The target was a stress-response A/B barrel domain-containing protein from Aspergillaceae.

Target sequence: MQVTHIVLLQFNPDVTPMERQNIANKIKALREECLWPETSKPYIVSIKGGADVSVEGLQNGISHAFVFVFENIEHRDYFVKSDPAHLLLLQGVKSSLAKVQVVDFVDGEVA

Starting nanobody, numbered sequentially like the target: QVQLQESGGGLVQPGGSLRLSCAASGLTIDSYWVSWYRQAPGKERELVATTSSRSDTAQYADSVKGRFTISRDNAKNTVSLQMNSLKPEDTAVYYCNLHRAVSGKVNNYWGQGTQVTVSS

Computed backbone of the complex, before any changes:
């Protein structure tokens, strides 16, 4: 069953708009850079994301959202725990982020 | 029984060099992605360098890029990390890691660690 992985983030105030765009580009590039160890081929189904454009005032400081789709739990677990492209990106941007929230779900599983 | 044993750590002055080695037993490293991680006191463990089983293309943390070089020797079943231009910030316990996927399941193996201390 596919897993949807939602990442909500807020940049530190000193992170410039250019720097924010560069980080967002790097996150989206993971679609091509994250490779499954057995096949050496991309395994992330899709990455969509960008700056918040909500109008309700309920973002609580979150400025950007990214939505990843994985084919299964094993792919999501590898991405989070072991994928070197993801781990290196996270390590490199960690100091630029004031807030990170993550929620994962399988569509239709609500209880 | 799979075991990874790191060696080559020690005390070195800023600007110095060290070469870490990781010897594997109970498996052959040729089908594994090989990595070096490090953990300083009070900090989270971080990935330092990695290279894939199919490519000599290595990936490095920005903090070590241009100074560190990961290599593997499949014939000797060893992984190495050449560390040049060492800084006090490089002080940590360094861990060797191997991982691969078989039938969709990821296997990970970790060494016991070797201490690197960069101090004047």

All structures and binding outcomes here were computed, and none was measured in an assay.

## Ser103Ile

The Ser103Ile variant was predicted to bind much worse than its parent, the starting nanobody. In CDR3, Ser103 had made a backbone hydrogen bond to target Glu38, whereas the variant could not be placed reliably. Isoleucine retains those backbone groups, so its branched bulk may have disturbed the loop.

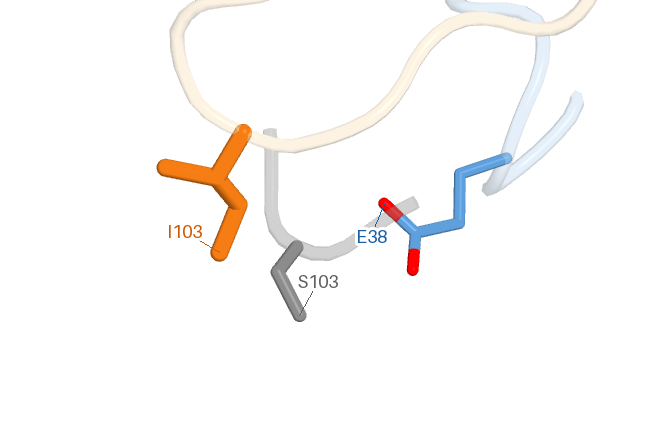
Ser103Ile laid onto the parent's pose near target Glu38, with the old side chain gray, the new one orange and target residues blue. Each close-up shows one of several predicted models, with close polar atoms joined by dashes; a bond that most other predictions lack is treated as absent in the text.

## Thr57Ser

With Thr57Ser, predicted binding suffered. Neither side chain at this CDR2 position touched the target consistently, but the binder's framework Leu47 lost its contact with target Leu87, suggesting an indirect effect on the fit.

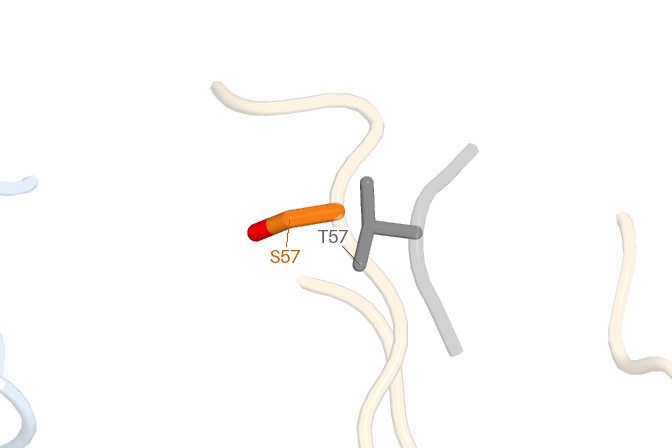
Thr57Ser, with no target residue close enough to draw.

## Trp33Glu and His99Arg

Under Trp33Glu and His99Arg together, the modelled interaction was strongly disfavored, and no dependable binding mode emerged. Trp33 in CDR1 had rested against target Pro37 and Pro84, while His99 in CDR3 both packed against and hydrogen-bonded to target Tyr78. Flexible, charged side chains probably suited these ring surfaces poorly, though neither mutation could be blamed individually.

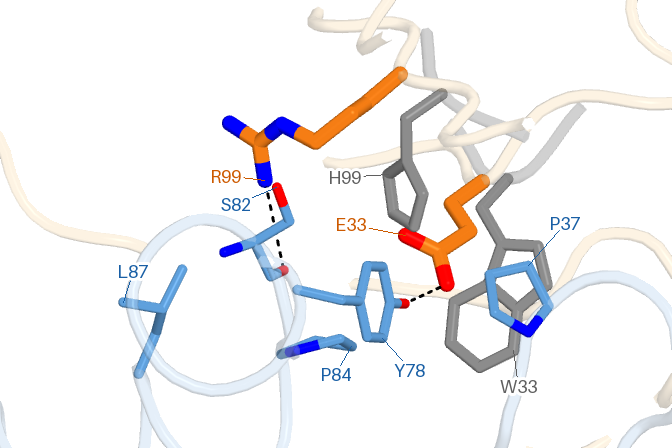
Trp33Glu and His99Arg with target Pro37, Tyr78, Ser82, Pro84 and Leu87.

## Val106Pro

Val106Pro was computed to be highly unfavorable. Val106 in CDR3 had lain against target Trp36 and Tyr78, and with proline the complex became uncertain. Proline restricts the backbone and removes an amide hydrogen, which may have distorted the loop.

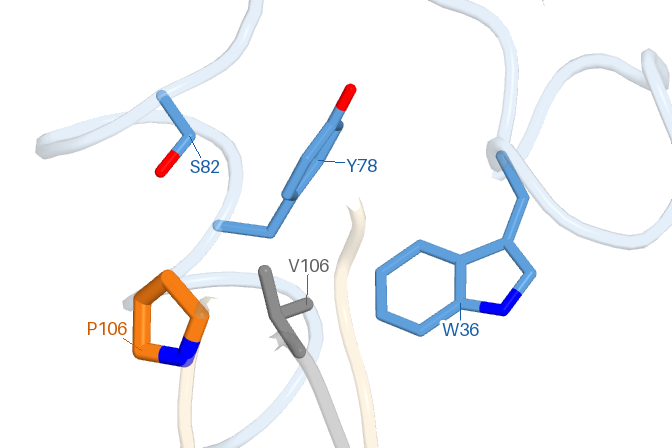
Val106Pro with target Trp36, Tyr78 and Ser82.

## Asp30Ser

Set against the parent, Asp30Ser was superior in predicted binding and was carried forward. It removed a negative charge from CDR1, but neither residue made a lasting target contact, so the contacts did not explain the gain.

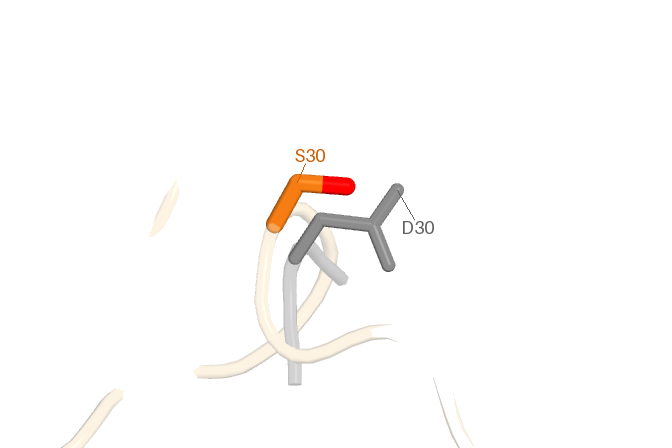
Asp30Ser, with no target residue within drawing range.

## Ser52Tyr

Ser52Tyr was expected to weaken binding greatly. Ser52 in CDR2 had no consistent target contact, and tyrosine only grazed target Pro37 and Ser40. Meanwhile, the binder's Leu47, His99 and Val106 lost contact with target Leu87, Pro37 and Trp36, respectively. The large ring may have pushed the binder out of position.

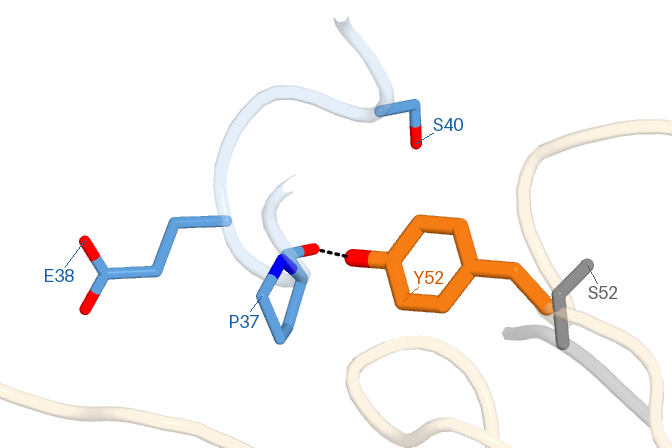
Ser52Tyr with target Pro37, Glu38 and Ser40.

## Arg100Lys

The Arg100Lys variant bound far worse in the prediction. Arg100 in CDR3 had brushed target Pro37, and lysine made no persistent contact. The charge was conserved and so small a loss hardly explained the result; arginine's guanidinium group may have helped organize the loop.

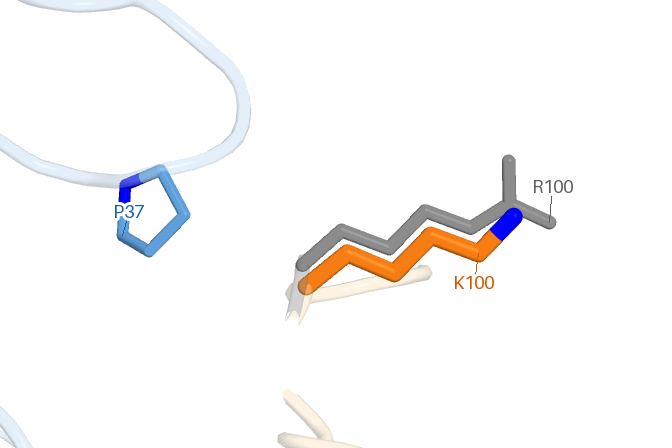
Arg100Lys with target Pro37.

## Val102Ala

With Val102Ala, computed binding fell sharply. Val102 in CDR3 had only skimmed target Glu38, yet the alanine variant found no reliable placement. Valine's branching may have mattered more to the loop's shape than to direct contact.

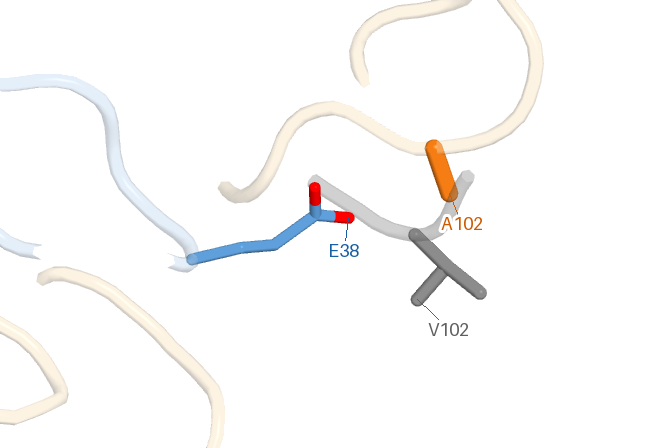
Val102Ala with target Glu38.

## Ala101Asn

Under Ala101Asn, the predicted interaction was heavily disfavored. Ala101 in CDR3 had nestled against target Trp36 and Pro37, and the variant's position on the target was unresolved. A polar amide probably paid too much for shedding water against these nonpolar rings.

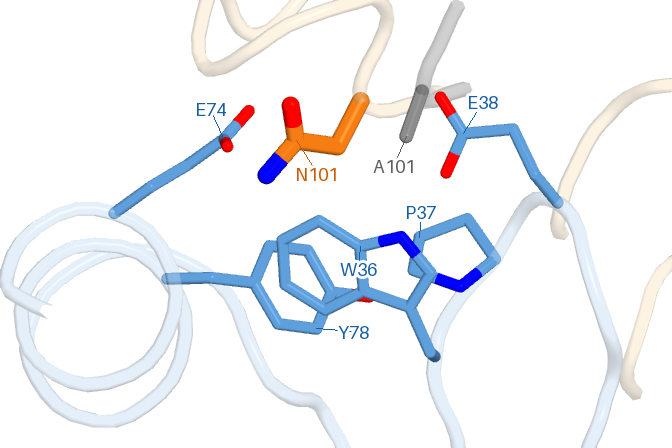
Ala101Asn with target Trp36, Pro37, Glu38, Glu74 and Tyr78.

## Val34Ala

Val34Ala was favorable for predicted binding and joined Asp30Ser in the parent. Neither residue at this CDR1 position engaged the target consistently. The smaller side chain might have let the binder's neighboring Trp33 settle differently, but the contacts gave no explanation.

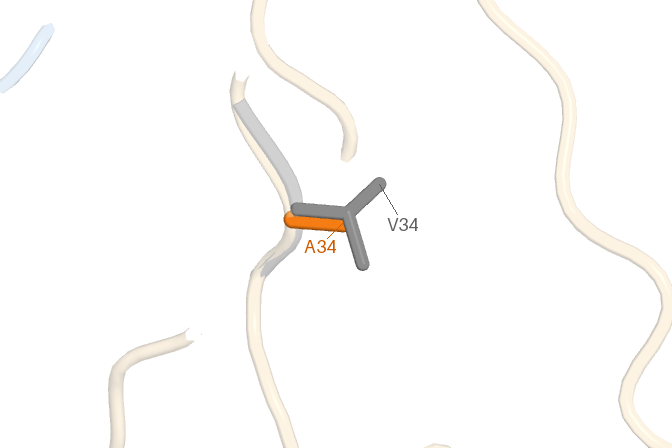
Val34Ala, with no target residue near enough to show.

## Gly104Asn

Against the parent, Gly104Asn was essentially indistinguishable in modelled binding and was not kept. Gly104 in CDR3 had lightly touched target Trp36, Glu38 and Glu74. Asparagine packed against Glu74, but the binder's Val106 lost target Trp36, and the two changes may have offset each other.

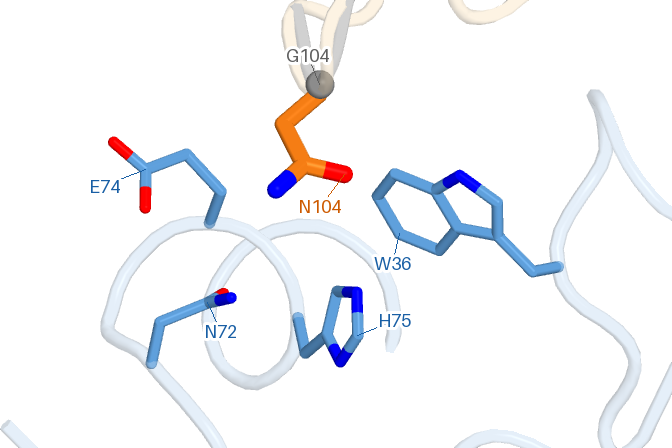
Gly104Asn with target Trp36, Asn72, Glu74 and His75.

## Gln59Tyr

Gln59Tyr was expected to weaken binding severely. Gln59 in CDR2 had made glancing contact with target Pro84, Ala85 and Leu88, and the variant gave no trustworthy complex. Although that helical surface is nonpolar, it may have lacked room for a rigid aromatic ring.

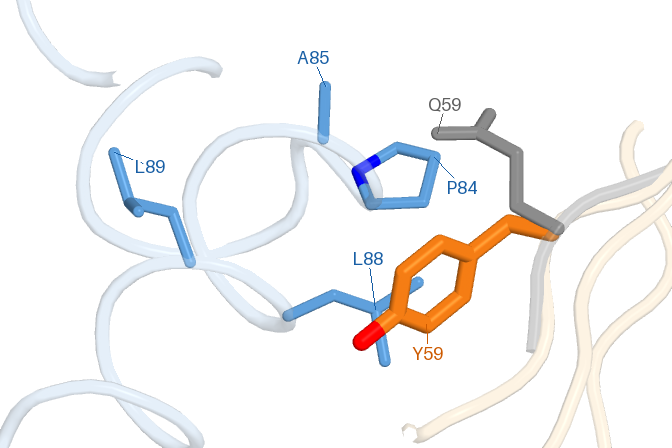
Gln59Tyr laid onto the parent's pose near target Pro84, Ala85, Leu88 and Leu89.

## Ala101Ile and Asn108Glu

The variant combining Ala101Ile and Asn108Glu, both in CDR3, was predicted to bind better and became the parent. Ile101 kept alanine's contacts with target Trp36 and Pro37 and also reached target Glu38 and Tyr78. Asn108 had by then only brushed target Ser82, and Glu108 had no regular partner. The binder's His99 and Val106 gave up target Pro37 and Trp36, respectively.

Fuller nonpolar packing at position 101 was a plausible explanation, and would fit the poor result with the similarly sized but polar asparagine. Neither mutation was tested alone, however, so the gain belonged to the pair.

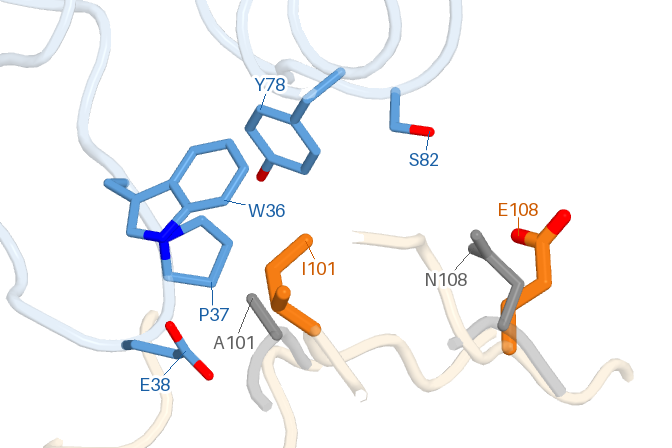
Ala101Ile and Asn108Glu with target Trp36, Pro37, Glu38, Tyr78 and Ser82.

## His99Ile

With His99Ile, predicted binding suffered badly, and the complex was poorly defined. His99 had supplied both packing and a hydrogen bond to target Tyr78. Isoleucine offers neither a flat ring nor a side-chain hydrogen bond, so hydrophobicity alone was apparently insufficient.

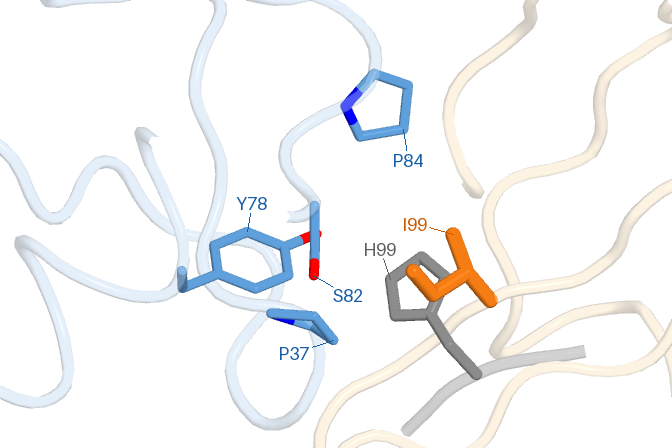
His99Ile with target Pro37, Tyr78, Ser82 and Pro84.

## Trp33Phe and Thr50Ser

Under Trp33Phe and Thr50Ser, the computed interaction was disfavored. Like tryptophan, Phe33 lay against target Leu35, Pro37 and Pro84, and Ser50 in CDR2 preserved threonine's contact with Pro84. The binder's His99 even gained a contact with that proline. The smaller side chains may have covered the same partners less fully, though their effects could not be separated.

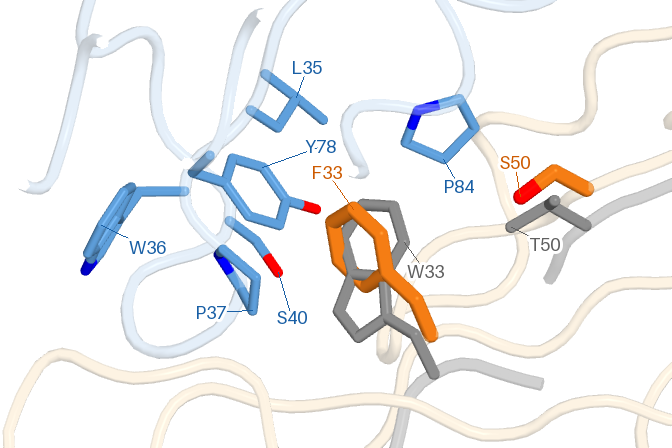
Trp33Phe and Thr50Ser with target Leu35, Trp36, Pro37, Ser40, Tyr78 and Pro84.

## Ser53Pro

Ser53Pro was unfavorable for modelled binding. Ser53 in CDR2 had just reached target Pro37, and the new proline made no sustained contact. A constrained CDR2 backbone may have cost more than that marginal contact did.

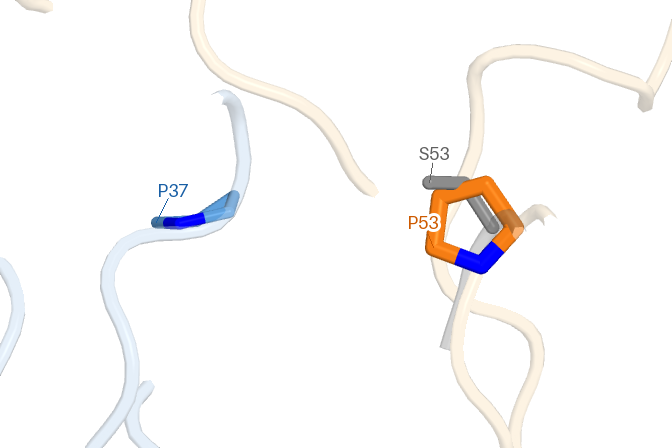
Ser53Pro with target Pro37.

## Ile29Leu

Compared with the parent, Ile29Leu was about equal in predicted binding and was not retained. Neither isomer held a target contact from this CDR1 position, consistent with a neutral exchange of similar hydrophobic side chains.

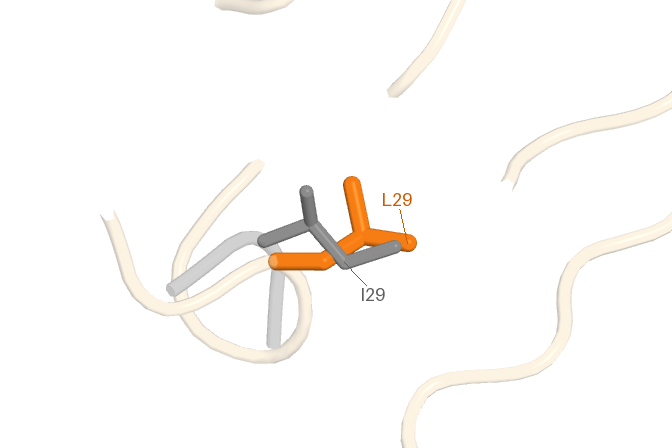
Ile29Leu, with no target residue close enough to appear.

## His99Tyr

His99Tyr was expected to weaken binding drastically. The packing and hydrogen bond between His99 and target Tyr78 gave way to an uncertain complex. Tyrosine is aromatic and can hydrogen-bond, but it is longer and places its polar group elsewhere. Together with the isoleucine and arginine-containing variants, this suggested a need for histidine's particular size and geometry.

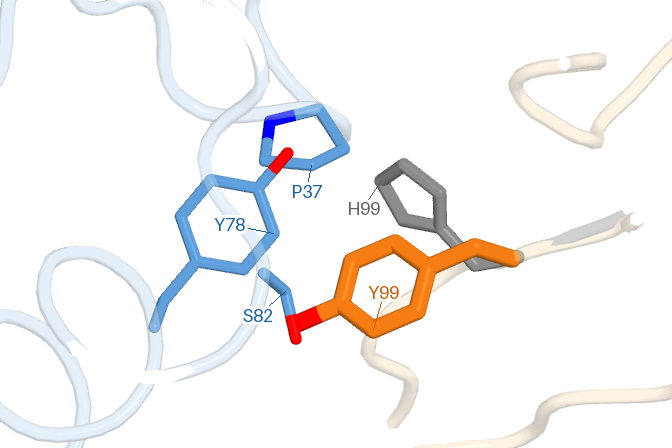
His99Tyr laid onto the parent's pose near target Pro37, Tyr78 and Ser82.

## The final design and the target's preferences

The best design carried Asp30Ser, Val34Ala, Ala101Ile and Asn108Glu. It was predicted to bind far better than the starting nanobody, with a confidently modelled interface.

Final sequence: QVQLQESGGGLVQPGGSLRLSCAASGLTISSYWASWYRQAPGKERELVATTSSRSDTAQYADSVKGRFTISRDNAKNTVSLQMNSLKPEDTAVYYCNLHRIVSGKVNEYWGQGTQVTVSS

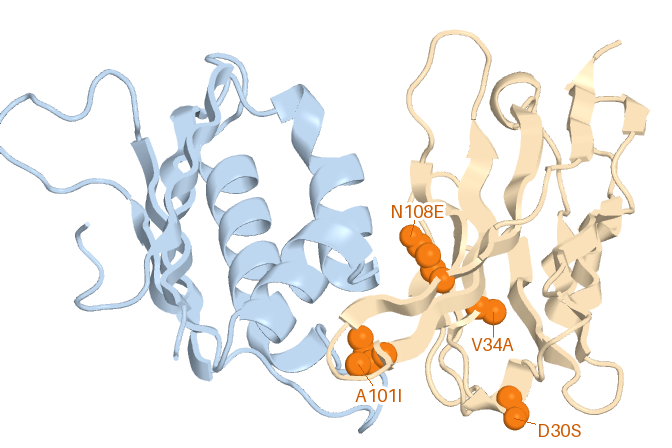
The whole final complex, with the target pale blue, the binder pale orange and side chains that differ from the start as orange spheres.

The predictions favored close, largely nonpolar coverage of the target's Leu35–Glu38 loop and the helical surface around Tyr78 and Pro84. On the binder, that meant a large aromatic Trp33 against target Leu35, Pro37 and Pro84, with Thr50 also meeting Pro84. Around target Tyr78, it meant the compact, hydrogen-bonding ring of binder His99 and branched hydrophobic side chains at 101 and 106. Ile101, favored in combination with Glu108, also covered target Trp36, Pro37 and Glu38.

The binder's Gln59 lay against target Ala85. In the framework, Leu47 contacted target Pro84, Leu87 and Leu88 and made a backbone hydrogen bond to Gln91, while Glu44 formed a salt bridge with target Lys94. Neither framework residue was varied, so their importance was inferred from the structure alone.

The predictions argued against tyrosine at binder positions 52 and 59, proline at 53 and 106, a polar amide at 101, shrinking 33 and 50 together, and replacing His99. They also favored keeping Thr57, Arg100, Val102 and Ser103 despite their limited or absent side-chain contacts, and the small Ser30 and Ala34 in CDR1, so residues outside the main contacts deserved attention too.